Q: The target is a Bacillus FtsK gamma domain-containing protein: MKKSLTYEEVRDWVMSNPFGDRTMSPIAIKYRYMISYMDAAKFLERLEQDGIVSQWDEVVGSPRTILKTSQSSGNV

The starting binder is a nanobody: QVQLVESGGGLVQAGGSLRLSCAASGFTSNILRMRWYRQAPGKEREWVAAISRFLGRTYYADSVKGRFTISRDNAKNTVYLQMNSLKPEDTAVYYCNVEYLENDDGPDDYWGQGTQVTVSA

The predicted pose of the binder on its target:
Amino acid sequence: MKKSLTYEEVRDWVMSNPFGDRTMSPIAIKYRYMISYMDAAKFLERLEQDGIVSQWDEVVGSPRTILKTSQSSGNV
Amino acid sequence: QVQLVESGGGLVQAGGSLRLSCAASGFTSNILRMRWYRQAPGKEREWVAAISRFLGRTYYADSVKGRFTISRDNAKNTVYLQMNSLKPEDTAVYYCNVEYLENDDGPDDYWGQGTQVTVSA
């Protein structure tokens, strides 16, 4: 059964810090879910609106910084 | 052919207003972000404002925040810059820029030729 990709699924994956370095890009989402670049960029706009990733910088295609993660760092 | 055409520049007194337009023709629906830059004589080009494709989020350089407003008409593929409370230091050539996706591998930048804005004291 094919299931539509939801924002919540993408958000939860992004918040897991999947590459360990707090980076995220449209290309990473594109390949993770096998979707178009435009659809990945749309998810990133919503992630930015929700405060989960940083706003774009002025360099085309540069990765965003993950600002909120679901993982505990072990530091308080 | 893809083209960006800026218009609306001119001479205005300090405290005045101008509205710049940037019409994008020959582009498909794959424009991601539209931006304004400016370059004053003897200075490097600097970013001014941006508007995002999907949510229409707007972003401004600190020097123009509260005075300039970027907006977009998706039906006309046109971005606007409403410039209020203009100051002599806003004098520059204003450039339109689009982040455009020609294929699914990532976007590239396209630039207009610029429009002169001159603000007299």

Where do they meet?

A: The site spans helical target residues, including Lys30, Tyr37, Met38, Glu45, Glu48 and Gln49, and loop residues around Trp56 and Val60. Numbering is sequential along each chain, not an antibody scheme. All structures and outcomes here are computational predictions, plausible but not measured.

Q: What does Ser29Met/Arg33Leu/Leu55Tyr/Asp104Trp do to the binder?

A: The modelled interaction gets weaker, with no reliable pose. In the parent, meaning the best design so far, Ser29 grazes target Met38, Arg33 lies against target Trp56, Leu55 meets target Glu45 and Gln49, and Asp104 pairs with target Lys30. The four effects cannot be separated.

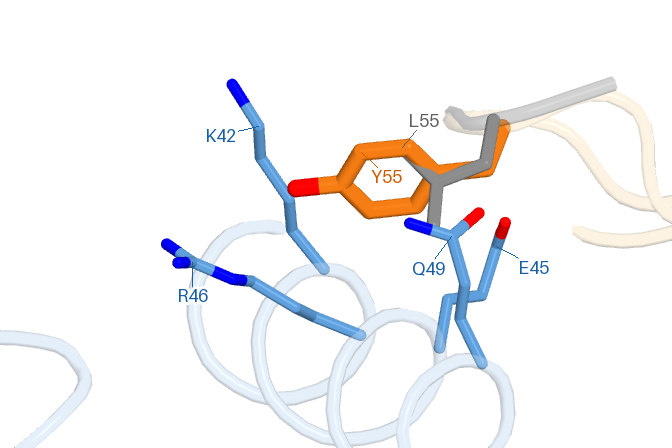
Leu55Tyr beside target Glu45 and Gln49, with the old side chain gray, the new one orange and target residues blue. In every panel, a dashed line is a polar contact in that particular model; the discussion ignores those that don't recur across predictions.

Q: And Asp104Trp alone?

A: It makes the modelled interaction much weaker. Asp104, in CDR3, forms a salt bridge with target Lys30 and a hydrogen bond to the backbone of target Tyr37. Bulky, neutral tryptophan cannot reproduce that pairing, which may explain why no convincing pose emerges.

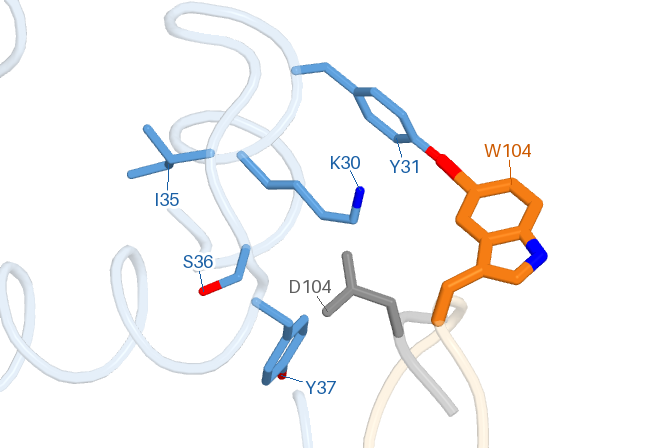
Asp104Trp near target Lys30, Ser36 and Tyr37.

Q: How about Ser52Gly/Arg57Lys/Leu101Lys/Asp109Phe?

A: This candidate has a far weaker modelled interaction and uncertain placement. The parent's Ser52 hydrogen-bonds to target Glu45, Arg57 pairs with target Glu48, Leu101 rests on target Tyr37 and Met38, and Asp109 skims target Val60. Removing a hydroxyl or putting charge on a hydrophobic patch could each hurt.

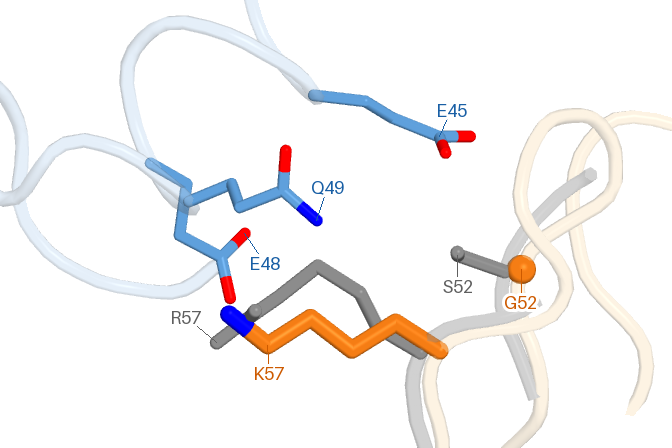
Arg57Lys and Ser52Gly overlaid on the parent's pose, near target Glu45 and Glu48.

Q: What happens with Asp104Tyr?

A: The modelled interaction weakens sharply, leaving no dependable pose. Like tryptophan, tyrosine adds bulk and removes the charge facing target Lys30, suggesting that this spot suits a small acidic residue.

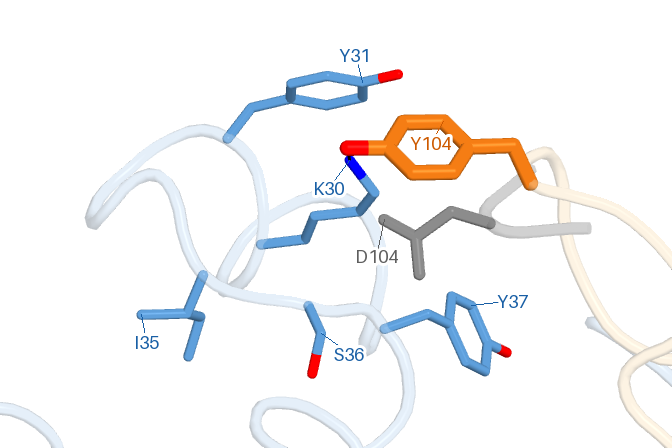
Asp104Tyr near target Lys30, Ser36 and Tyr37.

Q: And Arg35Tyr/Ala50Val/Tyr59Asn?

A: The result is a much weaker modelled interaction. All three original residues contact target Trp56, and Tyr59 also hydrogen-bonds to target Glu48. The candidate's pose is unresolved, but valine might crowd the tryptophan, while asparagine lacks tyrosine's ring and reach.

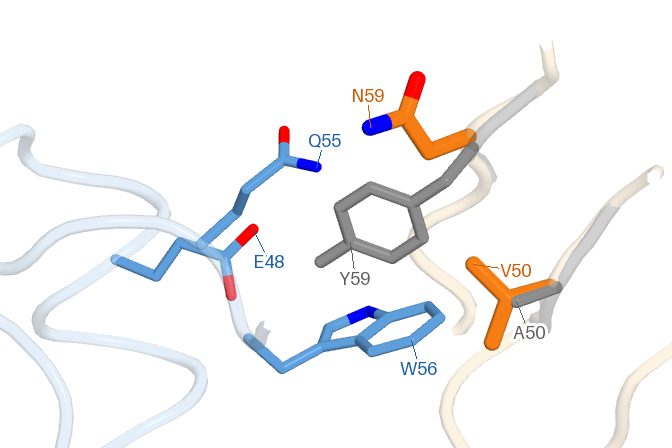
Tyr59Asn and Ala50Val overlaid on the parent's pose, near target Glu48, Gln55 and Trp56.

Q: What about Leu32Met/Arg53Phe/Phe54Leu?

A: The modelled interaction gets much stronger, and this becomes the parent. Met32 keeps the contacts with target Tyr37 and Met38, and Leu54 those with target Met38, Ala41, Lys42 and Glu45. Positions 53 and 54 lose their backbone hydrogen bonds to target Glu45, and Phe53 has no lasting partner. Flexible aliphatic chains may fit better around target Met38, but the contacts don't clearly explain the gain or single out a mutation.

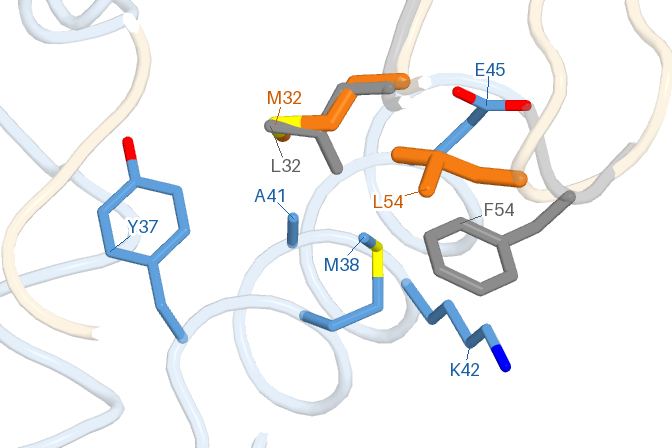
Phe54Leu and Leu32Met beside target Tyr37, Met38, Ala41 and Lys42.

Q: How does Leu55Thr/Arg57Asn/Pro107Val fare on that parent?

A: Its modelled interaction is far weaker, without a trustworthy pose. In this parent, Leu55 lies along target Glu45 and Arg46, Arg57 pairs with target Glu48, and Pro107 nestles against target Tyr37, Val60 and Gly61. Shorter CDR2 side chains or a looser CDR3 might be responsible.

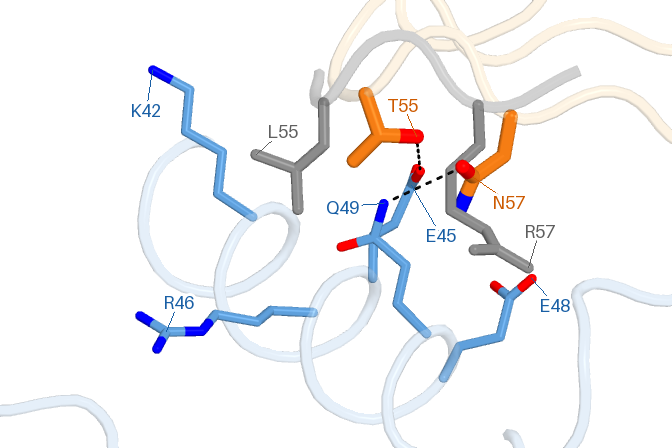
Leu55Thr and Arg57Asn near target Glu45, Arg46 and Glu48.

Q: And Arg57Thr?

A: The modelled interaction stays about the same, so the parent is kept. The salt bridge to target Glu48 gives way to hydrogen bonds with target Glu45 and Gln49. A short polar residue apparently compensates for the lost charge pair.

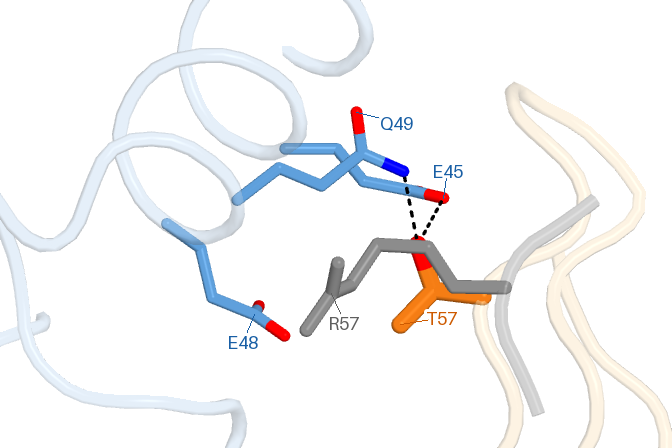
Arg57Thr beside target Glu45, Glu48 and Gln49.

Q: What comes of Met32Ile/Gly56Lys/Asp109Arg?

A: A much weaker modelled interaction, in a shifted pose. Ile32 retains target Tyr37 but loses target Met38. Lys56 only brushes target Glu45, as glycine does, and position 109 still meets target Val60. Elsewhere, binder Tyr59 leaves target Trp56, and binder Glu99 and Pro107 leave target Val60, so the cost seems spread across the interface.

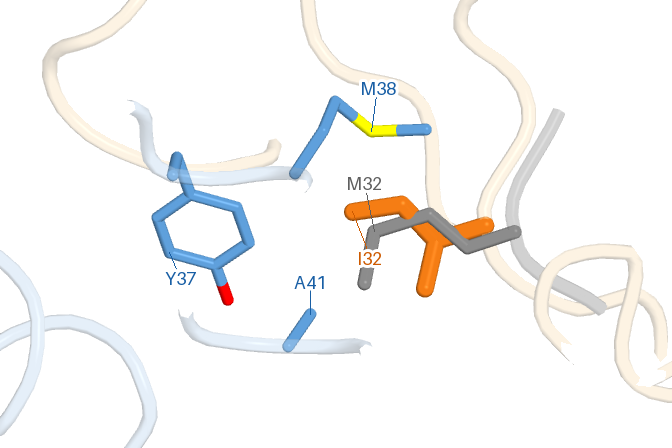
Met32Ile near target Tyr37, Met38 and Ala41.

Q: How about Arg33Lys/Arg35Ser/Leu55Pro/Arg57Thr?

A: These greatly weaken the modelled interaction, and no clear pose remains. The parent's Arg33 and Arg35 both lean on target Trp56, with Arg33 also pairing with target Glu45. Proline lacks the amide hydrogen that Leu55 probably donates to that glutamate. Arg57Thr, neutral alone, is the least likely cause.

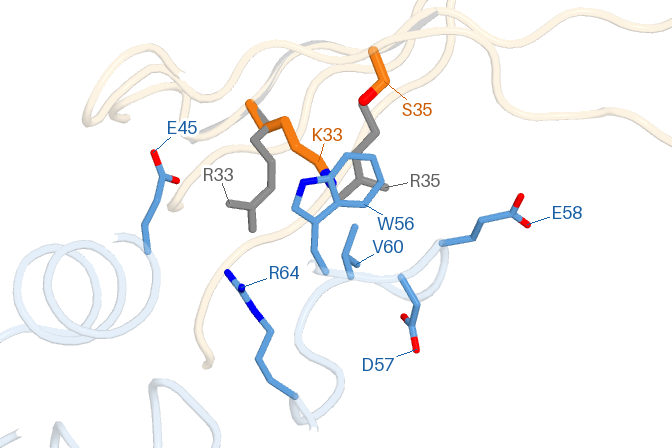
Arg33Lys and Arg35Ser overlaid on the parent's pose, near target Glu45, Trp56 and Glu58.

Q: And Arg33Leu/Arg57Thr/Glu99Val/Asp105Tyr?

A: The modelled interaction gets stronger, and all four carry forward. Leu33 stays on target Trp56, giving up the salt bridge to target Glu45 but removing a positive charge near target Arg64. Thr57 again hydrogen-bonds to target Glu45 and Gln49. Val99 touches target Val60 more lightly than glutamate does, and position 105 remains peripheral. Less charge repulsion may help, though no mutation earns individual credit.

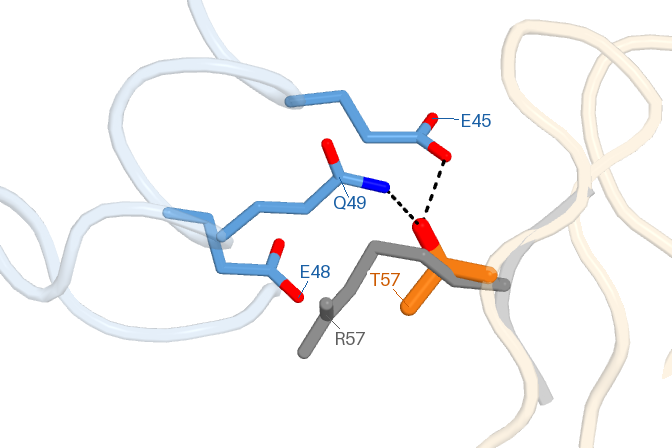
Arg57Thr near target Glu45, Glu48 and Gln49.

Q: What does Gly56Lys/Tyr105Trp/Pro107Tyr do?

A: It leaves the modelled interaction far weaker and the pose undetermined. Gly56 and Tyr105 hardly reach the target, whereas Pro107 sits against target Tyr37, Val60 and Gly61, where tyrosine may be too large.

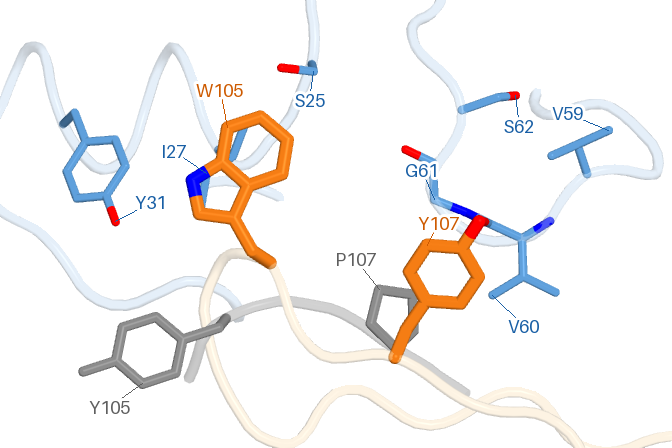
Pro107Tyr and Tyr105Trp overlaid on the parent's pose, near target Ile27, Tyr31, Val60 and Gly61.

Q: And Gly56Ser/Thr57Glu/Asp104Phe/Gly106Ile?

A: The modelled interaction becomes much weaker, with no credible placement. Phe104 removes the charge paired with target Lys30, echoing the other aromatics there. Glu57 would bring an acid near target Glu45, and replacing two glycines with little target contact could strain the loops.

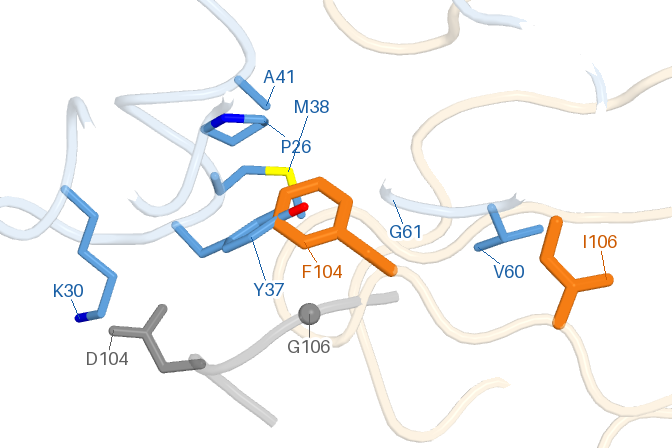
Asp104Phe and Gly106Ile overlaid on the parent's pose, near target Lys30 and Tyr37.

Q: What about Arg35Ala/Leu54Tyr/Thr57Tyr/Tyr59Asn?

A: Together they give a far weaker modelled interaction and no settled pose. Arg35 and Tyr59, both neighbours of target Trp56, shrink, while Leu54 and Thr57 grow beside the helix bearing target Glu45. Lost packing and crowding are both plausible.

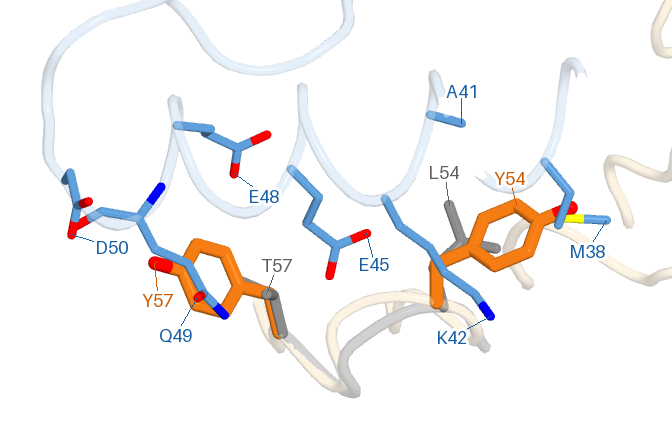
Thr57Tyr and Leu54Tyr overlaid on the parent's pose, near target Met38, Glu45 and Gln49.

Q: How does Met32Phe/Tyr59Asp/Pro107Met turn out?

A: The modelled interaction weakens greatly, and the pose is uncertain. Met32 and Pro107 both contact target Tyr37, where larger residues may fit poorly. Asp59 would also replace a hydrogen bond to target Glu48 with a like charge.

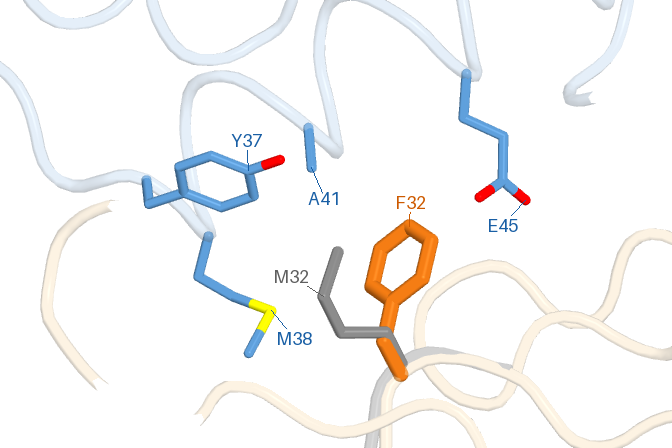
Met32Phe overlaid on the parent's pose, near target Tyr37 and Met38.

Q: And Arg35Asp/Leu55Phe/Asp108Glu?

A: That yields a much weaker modelled interaction, lacking a reliable pose. Reversing the charge beside target Trp56 or adding a ring against target Glu45 and Arg46 could be costly. Asp108 only grazes target Val60, so its contacts say little.

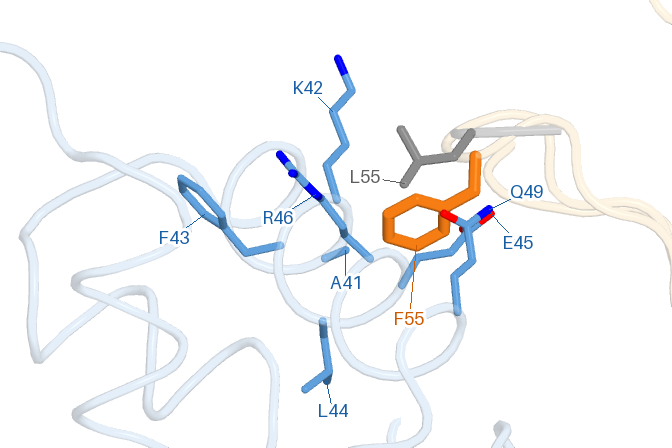
Leu55Phe overlaid on the parent's pose, near target Glu45 and Arg46.

Q: What happens with Arg35Gly/Leu54Thr/Pro107Leu/Asp108Glu?

A: The modelled interaction gets far weaker, and the binder cannot be placed with confidence. Gly35 offers target Trp56 no side chain, Thr54 offers target Met38 and Ala41 less hydrophobic surface, and the CDR3 mutations may reshape the turn beside target Val60.

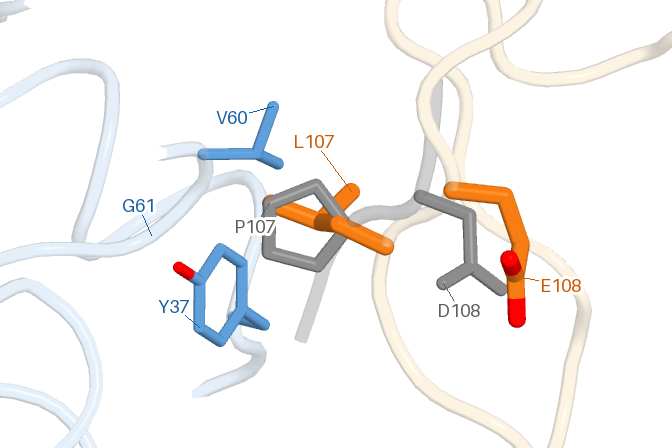
Pro107Leu and Asp108Glu overlaid on the parent's pose, near target Tyr37, Val60 and Gly61.

Q: How about Ser52Gly/Leu55Tyr/Thr57Tyr?

A: Here the modelled interaction is much weaker, with no firm pose. All three parent residues hydrogen-bond to target Glu45 through side chain or backbone. Losing serine's hydroxyl while adding two rings probably disrupts that network.

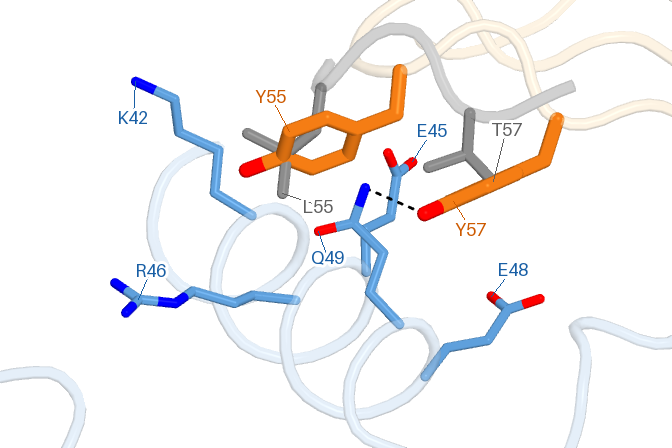
Leu55Tyr and Thr57Tyr near target Glu45, Arg46 and Gln49.

Q: And Glu102Pro?

A: It strengthens the modelled interaction and is kept. Neither residue makes steady contact with the target, but binder Val99 now settles against target Val60, and binder Tyr105 against target Lys30. Proline may hold CDR3 in a favorable shape, although removing the charge could also matter.

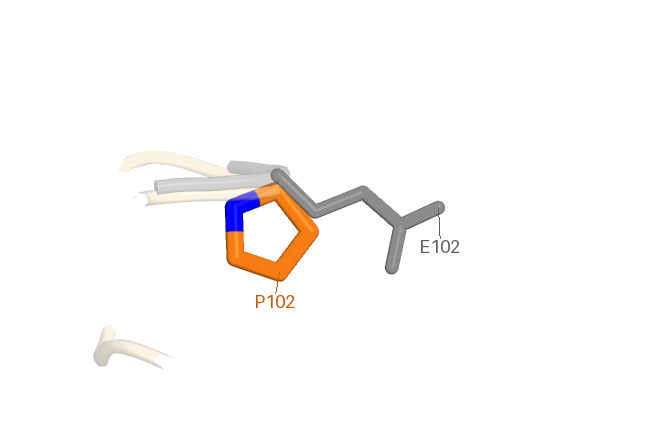
Glu102Pro, with no target residue close enough to be drawn.

Q: Which design is best overall?

A: The one carrying Leu32Met/Arg33Leu/Arg53Phe/Phe54Leu/Arg57Thr/Glu99Val/Glu102Pro/Asp105Tyr. Its modelled interaction is much stronger than the starting binder's, and its interface is confidently predicted.

Its sequence is: QVQLVESGGGLVQAGGSLRLSCAASGFTSNIMLMRWYRQAPGKEREWVAAISFLLGTTYYADSVKGRFTISRDNAKNTVYLQMNSLKPEDTAVYYCNVVYLPNDYGPDDYWGQGTQVTVSA

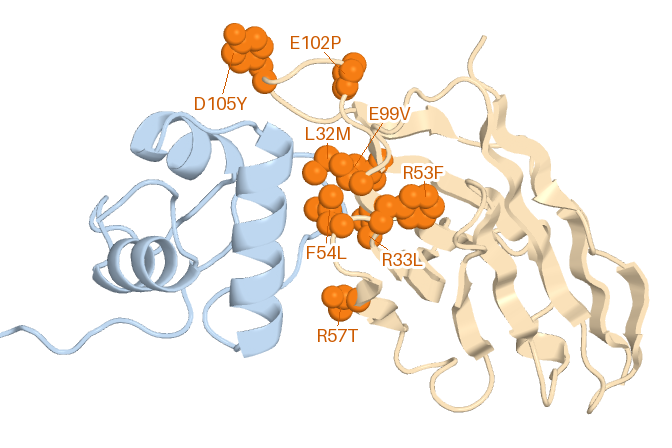
The final complex, with the target pale blue, the binder pale orange and side chains that differ from the start as orange spheres.

Q: What does this target want from a binder?

A: The predictions favor aliphatic side chains around target Tyr37 and Met38, supplied by binder Met32, Leu54 and Leu101. Around target Trp56, they favor hydrophobic Leu33, long Arg35, small Ala50 and aromatic Trp47 and Tyr59. Target Glu45 takes hydrogen bonds from binder Ser52, Thr57 and the Leu55 backbone, though arginine serves about equally at 57. In CDR3, they favor acidic Asp104 opposite target Lys30, compact Pro107 beside target Val60, and proline at 102.

The clearest thing to avoid is an aromatic at binder position 104, where single mutations greatly weaken predicted binding. The predictions also disfavor adding rings at 55 or 57, shortening Arg35 or Tyr59, and replacing Ser52 or Pro107, but those warnings rest on combined mutations and are less certain.